The target is the DUF2383 domain-containing protein from Ilyomonas limi.

Target sequence: MPASMNPNQPLPQKKANQHNMQVADKLHGLVNTLQHANNGFKHIAERCQNRKTQTVVFGLATETFQVYKELASQMQVLKCKDSINHVLYNDCKTDIVNEQQAPKIDDTDKVLDECTQIEKNLITEFRKLLNDSLISGDLRKLLQAQLNSFLYSFVKLKMLRNYQSKTIDYGIIF

Starting minibinder sequence: MKELIKKIVEEYLKSGNGDPKEVFEKLKEVAKERDSWAVEDIYYFLKDFEEKGNKDFELGVEMVYEILKLYE

The two are predicted to dock like this:
């Protein structure tokens, strides 16, 4: 940093970079949560015996992955002005995903209970950002829209339990 | 307003005789207050439900109940 800078003159690019890094750091927690949630939903879906429920939970995993990619890309852009390393972090998926044979879940209530733990954690992490004063403007609107979409999808899954005994076609109504 | 929304939904579900459209519209009005995270998310849910043209108001009210459970 040049020692000759006037202390009353802001360094617009340095100040913008500090802000971007702070926002990227806030996003980091949510991006990690989305990655874990995606893996969690996939793991639950692979164990589902009920095909309709399995399809909906795989849909949750897909939606979670799409949101993860979008926010990881936003984080890359925020950090690319300062560092190349965050690009590698966002593109590096953990190889810890275990293909071990896990017990199948034939009870829809168990599937919903396991999903609920992931869902509540996602809601909490989204809300931490939505209430953060550094998160504003178009990013805040994006996060709110993503949370709204997740809430609809989470509740749609819950409604399968409530309607599956009444008609075969309730999954289509959503 | 979360408590009021919960009361409205529970009364409707318990009675089974309410008009779901009237309940849905009442929930929309109450949720406009947006005085908590749960109420704000219910507000956006109801707005989006209506904008998608969904006329199954009973379903919409039941989905609000499920949202409330996610915030417990």
């Amino acid at each position: 940093m040049p020692a000759s800078m006037n202390p009353n003159q802001p360094l617009p690019q340095k100040k913008a970079n500090q802000h971007n890094m702070q926002v990227a750091d806030k996003l980091h927690g949510l991006v990690n949560t989305l990655q874990h949630a995606n893996n969690g939903f996939k793991h639950i879906a692979e164990r589902c015996q009920n095909r309709k429920t399995q399809t909906v939970v795989f849909g949750l995993a897909t939606e979670t992955f799409q949101v993860y990619k979008e926010l990881a890309s936003q984080m890359q852009v925020l950090k690319c002005k300062d560092s190349i390393n965050h690009v590698l972090y966002n593109d590096c998926k953990t190889d810890i995903v275990n293909e071990q044979q896990a017990p199948k879940i034939d009870d829809t209530d168990k599937v919903l209970d396991e999903c609920t733990q992931i869902e509540k954690n996602l809601i909490t992490e989204f809300r931490k950002l939505l209430n953060d004063s550094l998160i504003s403007g178009d990013l805040r609107k994006l996060l709110q829209a993503q949370l709204n979409s997740f809430l609809y999808s989470f509740v749609k899954l819950k409604m399968l339990r409530n309607y599956q005994s009444k008609t075969i076609d309730y999954g289509i109504i959503f | 307003m979360k408590e009021l929304i919960k009361k409205i939904v529970e009364e409707y579900l318990k009675s089974g005789n309410g008009d779901p459209k009237e309940v849905f519209e009442k929930l929309k009005e109450v949720a406009k207050e947006r005085d908590s995270w749960a109420v704000e998310d219910i507000y956006y849910f109801l707005k989006d439900f209506e904008e998608k043209g969904n006329k199954d108001f009973e379903l919409g009210v039941e989905m609000v109940y499920e949202i409330l459970k996610l915030y417990e």

Every structure and binding effect described here is predicted by computation, not measured.

## Aromatic side chains

Is the Lys52Tyr + Glu62Phe + Glu66Tyr + Leu70Trp variant worth pursuing? No, it is predicted to bind far worse than its parent sequence, the starting design.

On the parent's fourth helix, Glu62 lies against target Met159, Glu66 hydrogen-bonds to target Asn162, and Leu70 meets target Ile123 and Phe154. Lys52, on the third helix, grazes target Tyr152. Bulky rings may crowd this face, but the variant has no reliable modelled position to confirm that.

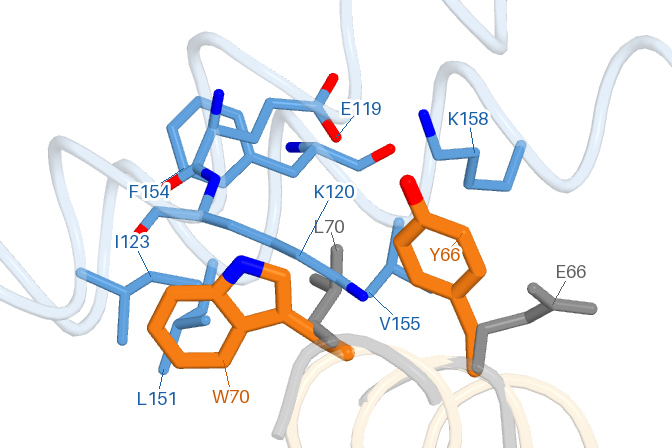
Leu70Trp and Glu66Tyr are overlaid on the parent's pose near target Ile123, Phe154 and Val155, with old side chains gray, new ones orange and target residues blue. These views use one predicted model apiece and draw its polar contacts as dashes; the text counts only contacts that most of the models share.

## Proline in the fourth helix

Which binds more tightly, Glu40Phe + Glu62Val + Met63Pro + Leu70Val or the parent sequence? The parent does, by a wide predicted margin.

Binder Glu40 forms a salt bridge with target Arg127, while Met63 nestles among target Tyr152, Val155, Met159 and Phe174. Phenylalanine cannot keep the bridge, proline tends to disrupt the middle of a helix, and the valines have less reach. Any of these could explain why the variant fails to dock convincingly.

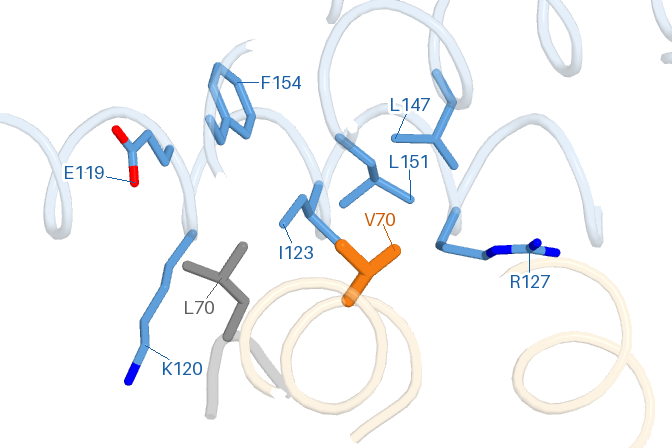
Leu70Val is overlaid on the parent's pose near target Ile123, Leu151 and Phe154.

## Isoleucine at position 37

What does Trp37Ile + Glu72Ala mean for predicted binding? Decline, and a steep one.

Binder Trp37 rests against target Arg127 and Asn131, hydrogen-bonding to the latter, whereas Glu72 only brushes target Lys120. The variant's placement is uncertain, but a purely hydrocarbon side chain at position 37 plausibly suits those polar neighbors poorly.

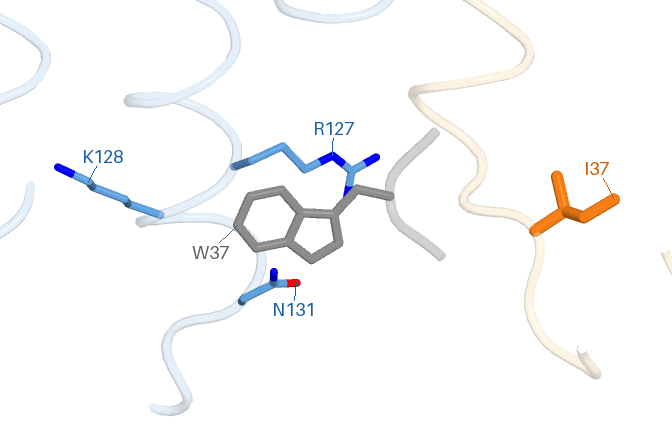
Trp37Ile is overlaid on the parent's pose beside target Arg127 and Asn131.

## Conservative swaps

Does Asp41Glu + Tyr44Phe gain or lose affinity? It is predicted to lose a great deal.

Binder Asp41 pairs with target Arg127 and hydrogen-bonds to target Gln144, while Tyr44 leans on target Gln144 and Asn148. Lengthening the acid and removing a hydroxyl leave no dependable complex. These polar contacts may need precise geometry, though neither mutation is tested alone.

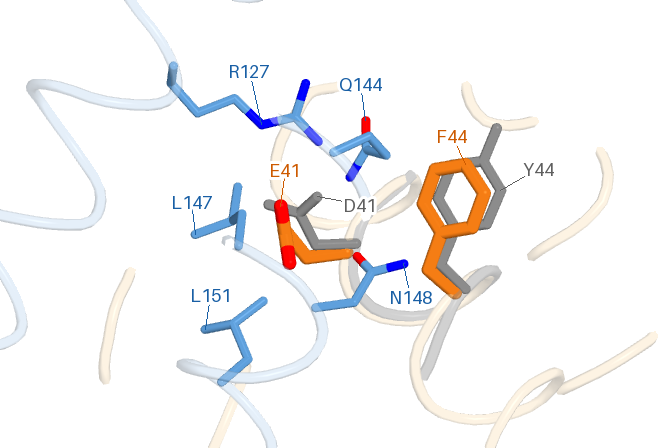
Asp41Glu and Tyr44Phe are overlaid on the parent's pose near target Arg127, Gln144 and Asn148.

## Glutamine and isoleucine

Is Trp37Gln + Met63Ile worth keeping? No, its computed binding is much weaker.

The binder gives up the ring lying against target Arg127 and the flexible methionine reaching toward target Val155 and Met159. Isoleucine branches close to the backbone and may fit that patch badly, but without a trustworthy pose the cause stays open.

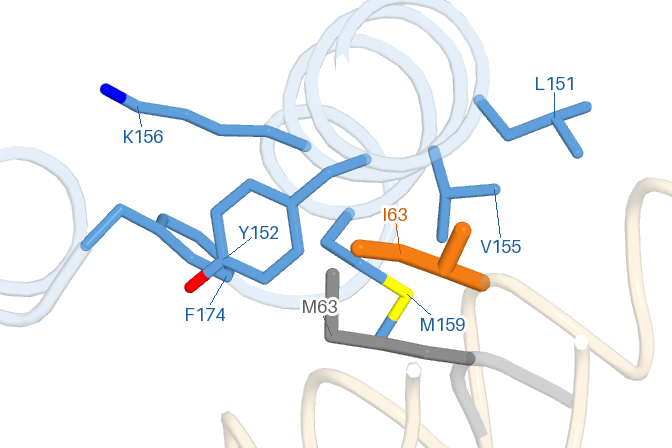
Met63Ile is overlaid on the parent's pose among target Tyr152, Val155, Met159 and Phe174.

## Along the third helix

Which holds the target more tightly, Asp19Ser + Tyr44Asn + Asp48Met + Phe49Tyr or the parent sequence? The variant is predicted to, and it becomes the new parent sequence.

Binder Asp48 has no steady partner, but Met48 reaches target Asn148 and Tyr152. Tyr49 settles against that same tyrosine, which Phe49 only skims. Asn44 keeps contact with target Asn148 while giving up Gln144, and loop position 19 makes no lasting contact either way.

Binder Lys52 also closes in on target Tyr152, although Met63 trades that ring for target Lys156 and Glu62 leaves target Met159. Better burial of the ring may explain the gain, but no single mutation can take the credit.

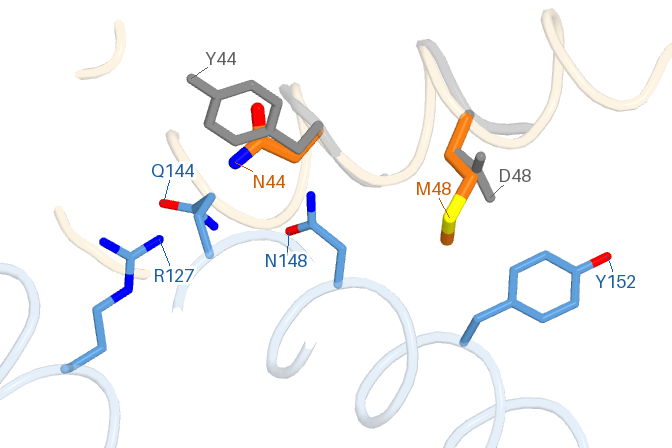
Tyr44Asn and Asp48Met appear with target Gln144, Asn148 and Tyr152.

## Arginine at position 41

What verdict sums up the predicted effect of Asp41Arg + Asn44His + Tyr49Ser + Glu66Tyr on binding? Decline, by a long way.

Binder Arg41 puts a positive charge where aspartate paired with target Arg127, and Ser49 removes a ring from beside target Tyr152. The other mutations alter the partners of target Asn148 and Asn162. No credible docking emerges, so repulsion and lost packing are only likely causes.

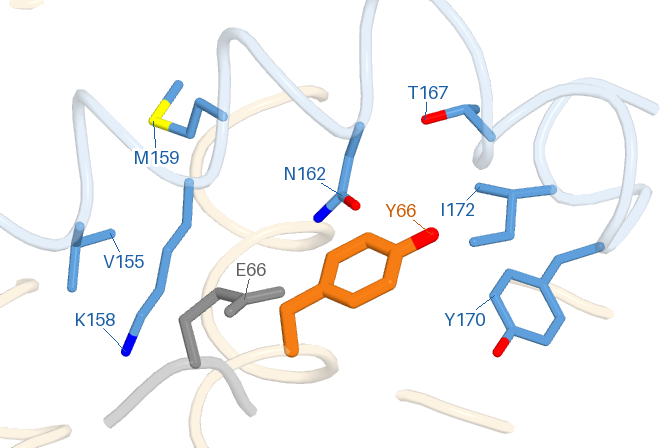
Glu66Tyr appears with target Val155, Lys158 and Asn162.

## Positions 48 and 66

Does affinity rise or fall with Met48Phe + Glu66Arg? It falls sharply in the prediction.

Binder Glu66 sits against target Val155 and Lys158, where arginine could be repelled by the lysine. A rigid Phe48 might also fit target Asn148 and Tyr152 less easily than methionine. The complex is too uncertain to separate these ideas.

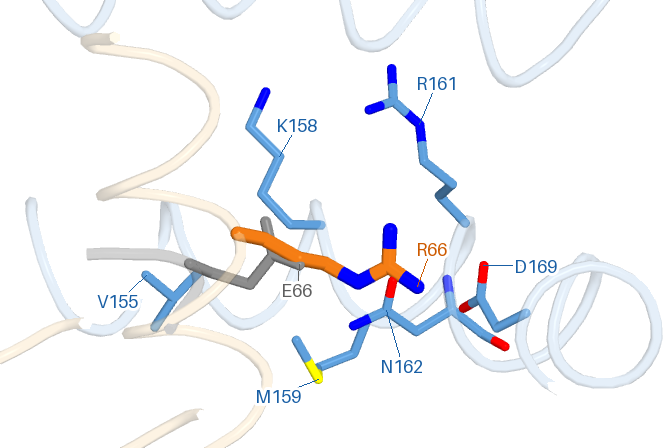
Glu66Arg is overlaid on the parent's pose near target Lys158, Arg161 and Asn162.

## Shorter side chains

Does Phe45Ala + Ile67Val + Lys69Asp + Glu72Asp merit a follow-up? No, it is expected to bind far more weakly.

In the parent, Phe45 touches target Tyr152, and Ile67 touches target Leu151 and Val155. Lys69 grazes target Lys120, to which Glu72 makes a backbone hydrogen bond. The variant finds no clear placement, perhaps because trimming the hydrophobic side chains leaves gaps.

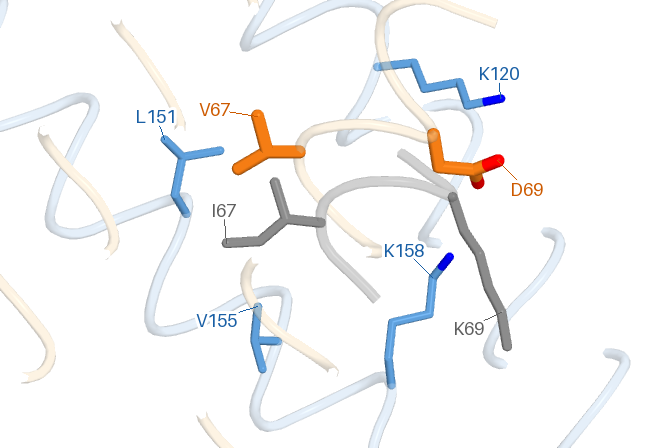
Ile67Val and Lys69Asp appear with target Lys120, Leu151 and Val155.

## Early in the third helix

Between Glu33Pro + Trp37Asp and the parent sequence, which binds more tightly? The variant does in the prediction, so both mutations are carried forward.

Where Trp37 simply rests on target Arg127 and Asn131 in the parent, Asp37 makes a salt bridge to the first and a hydrogen bond to the second. Binder Tyr71 gains a hydrogen bond to that arginine, and Glu62 and Met63 regain target Met159 and Tyr152, respectively. Charge pairing is an appealing explanation, though Pro33, with no steady target contact, might help by shaping the helix's start.

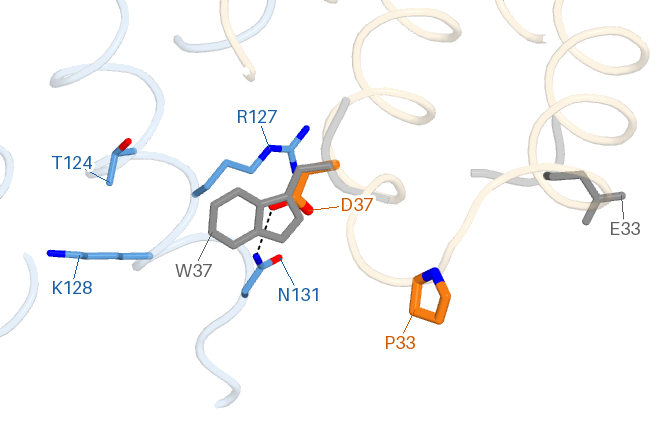
Trp37Asp and Glu33Pro appear with target Arg127 and Asn131.

## Positions 59 and 62

How does Leu59Ile + Glu62Asp affect predicted binding? Improvement. This variant becomes the parent sequence.

Binder Ile59 keeps leucine's contacts with target Met159 and Tyr163 but meets Phe174 instead of Ile173. Asp62 stays against target Met159, with its hydrogen bond moving from target Asn162 to Tyr163. Binder Asn54 and Met63 also reach target Phe174, and Phe45 reaches target Val155, while Glu66 leaves target Met159. Together, the mutations seem to seat this end more snugly.

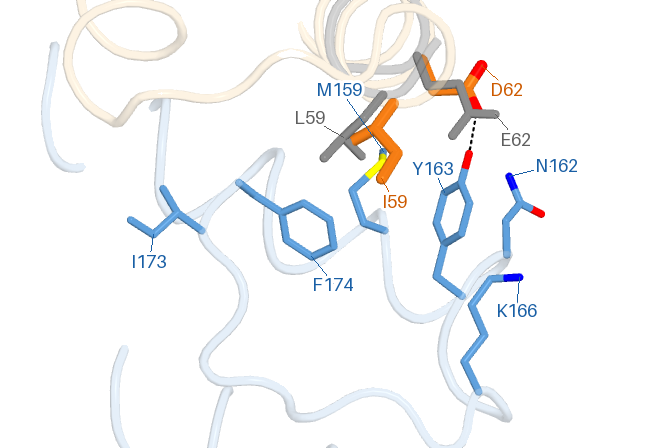
Leu59Ile and Glu62Asp appear with target Met159, Tyr163 and Phe174.

## Threonine at position 37

Does Asp37Thr + Glu58Gln gain or lose affinity against the parent sequence? It loses heavily, as modelled.

Binder Thr37 only brushes target Arg127, without aspartate's salt bridge or hydrogen bonds, and binder Glu40 loses its bridge too. Gln58 gives up just a faint contact with target Tyr163. The weakened hold on the arginine is therefore the likelier cause.

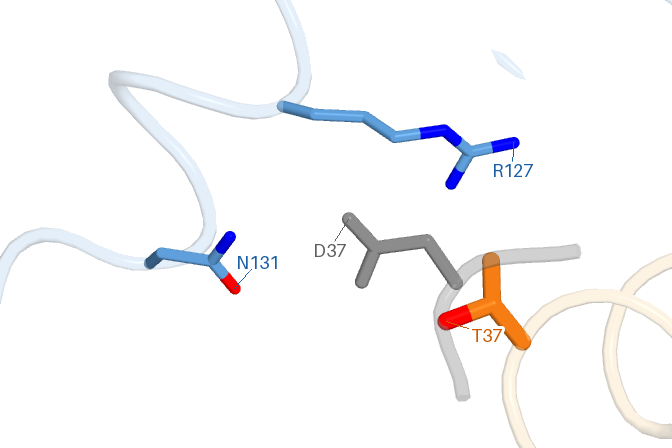
Asp37Thr appears beside target Arg127 and Asn131.

## Rings at positions 41 and 59

Is Asp41Tyr + Asn54Met + Ile59Trp + Lys69Glu worth pursuing? No, predicted binding is far worse.

The binder shifts. Tyr41 spreads across target Ile123, Leu151, Phe154 and Val155 and hydrogen-bonds to target Glu119, but positions 40 and 41 lose their bridges to target Arg127. Met54 loses target Tyr152 and Phe174, Trp59 keeps only target Met159, and Glu69 skims target Lys120. New contacts, including a bridge from binder Asp35 to the arginine, apparently cannot replace the old arrangement.

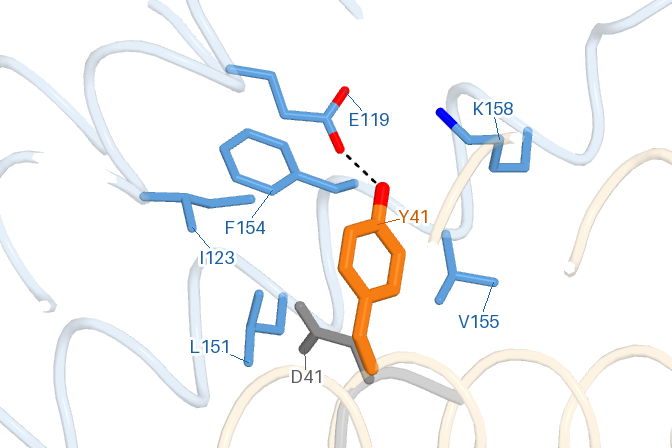
Asp41Tyr appears near target Glu119, Ile123 and Phe154, with the old binder overlaid on the new pose.

## Near the binder's C-terminus

Which binds more tightly, Lys69Glu + Tyr71Leu or the parent sequence? The prediction strongly favors the parent.

Binder Lys69 sits near the similarly charged target Arg161, yet Glu69 forms no bridge there and merely grazes target Lys120. Leu71 loses tyrosine's contact with target Ile123 and its hydrogen bond to target Arg127, and binder Glu40 loses its salt bridge. Those losses may outweigh any relief from repulsion.

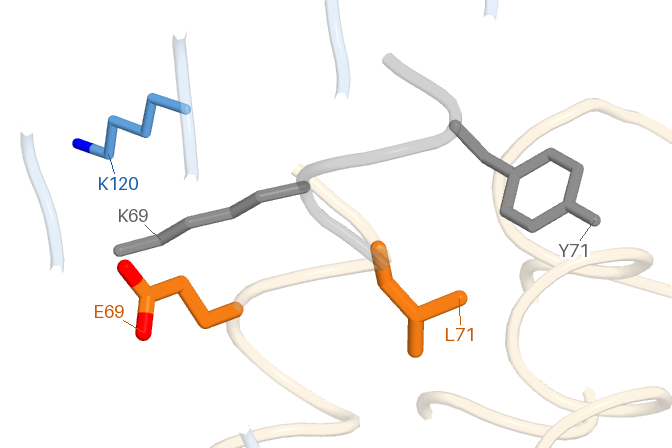
Tyr71Leu and Lys69Glu appear with target Lys120, with the old binder overlaid on the new pose.

## Positions 30 and 71

What word describes the computed binding effect of Val30Ile + Tyr71Leu? Decline, again a large one.

Binder Val30 has no stable target contact, and the variant cannot be placed reliably. Tyr71Leu has now fared badly with different companions, which suggests that tyrosine's hold on target Ile123 and Arg127 matters.

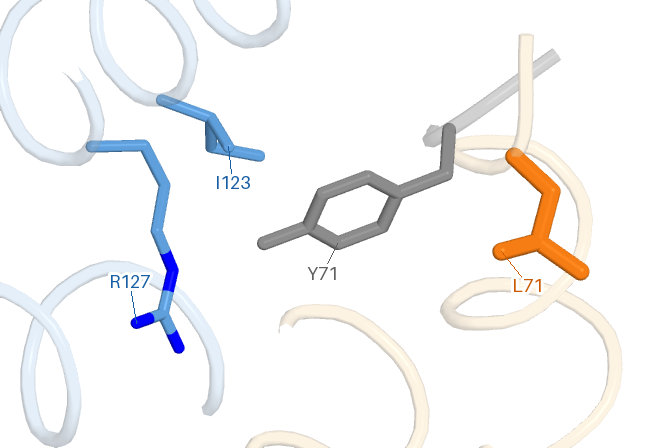
Tyr71Leu is overlaid on the parent's pose beside target Ile123 and Arg127.

## What this target wants

The best design carries Asp19Ser + Glu33Pro + Trp37Asp + Tyr44Asn + Asp48Met + Phe49Tyr + Leu59Ile + Glu62Asp. It is predicted to bind far better than the start, with a confidently modelled interface.

Final sequence: MKELIKKIVEEYLKSGNGSPKEVFEKLKEVAKPRDSDAVEDIYNFLKMYEEKGNKDFEIGVDMVYEILKLYE

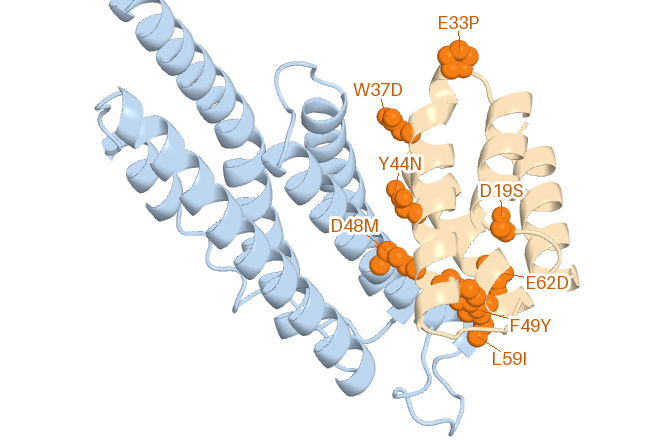
The final complex shows the target in pale blue and the binder in pale orange, with mutated side chains as orange spheres.

The predictions favor surrounding target Arg127 with acids at binder positions 37, 40 and 41, plus a hydrogen-bonding tyrosine at 71. Further along, binder Asn44 offers an amide to target Asn148, while binder Phe45, Met48, Tyr49 and Lys52 wrap target Tyr152 in rings and flexible chains.

On the binder's fourth helix, they favor moderately sized hydrophobic residues: Ile59 and Met63 against target Met159 and Phe174, Ile67 against target Leu151, and Leu70 against target Ile123. Acids at 62 and 66 complement target Tyr163 and Arg161, respectively.

They disfavor variants with positive charge at binder positions 41 or 66, added bulky rings or proline in the fourth helix, trimmed hydrophobic contacts, or leucine at 71. Because every variant combines mutations, these preferences are firmer for groups of residues than for any one alone.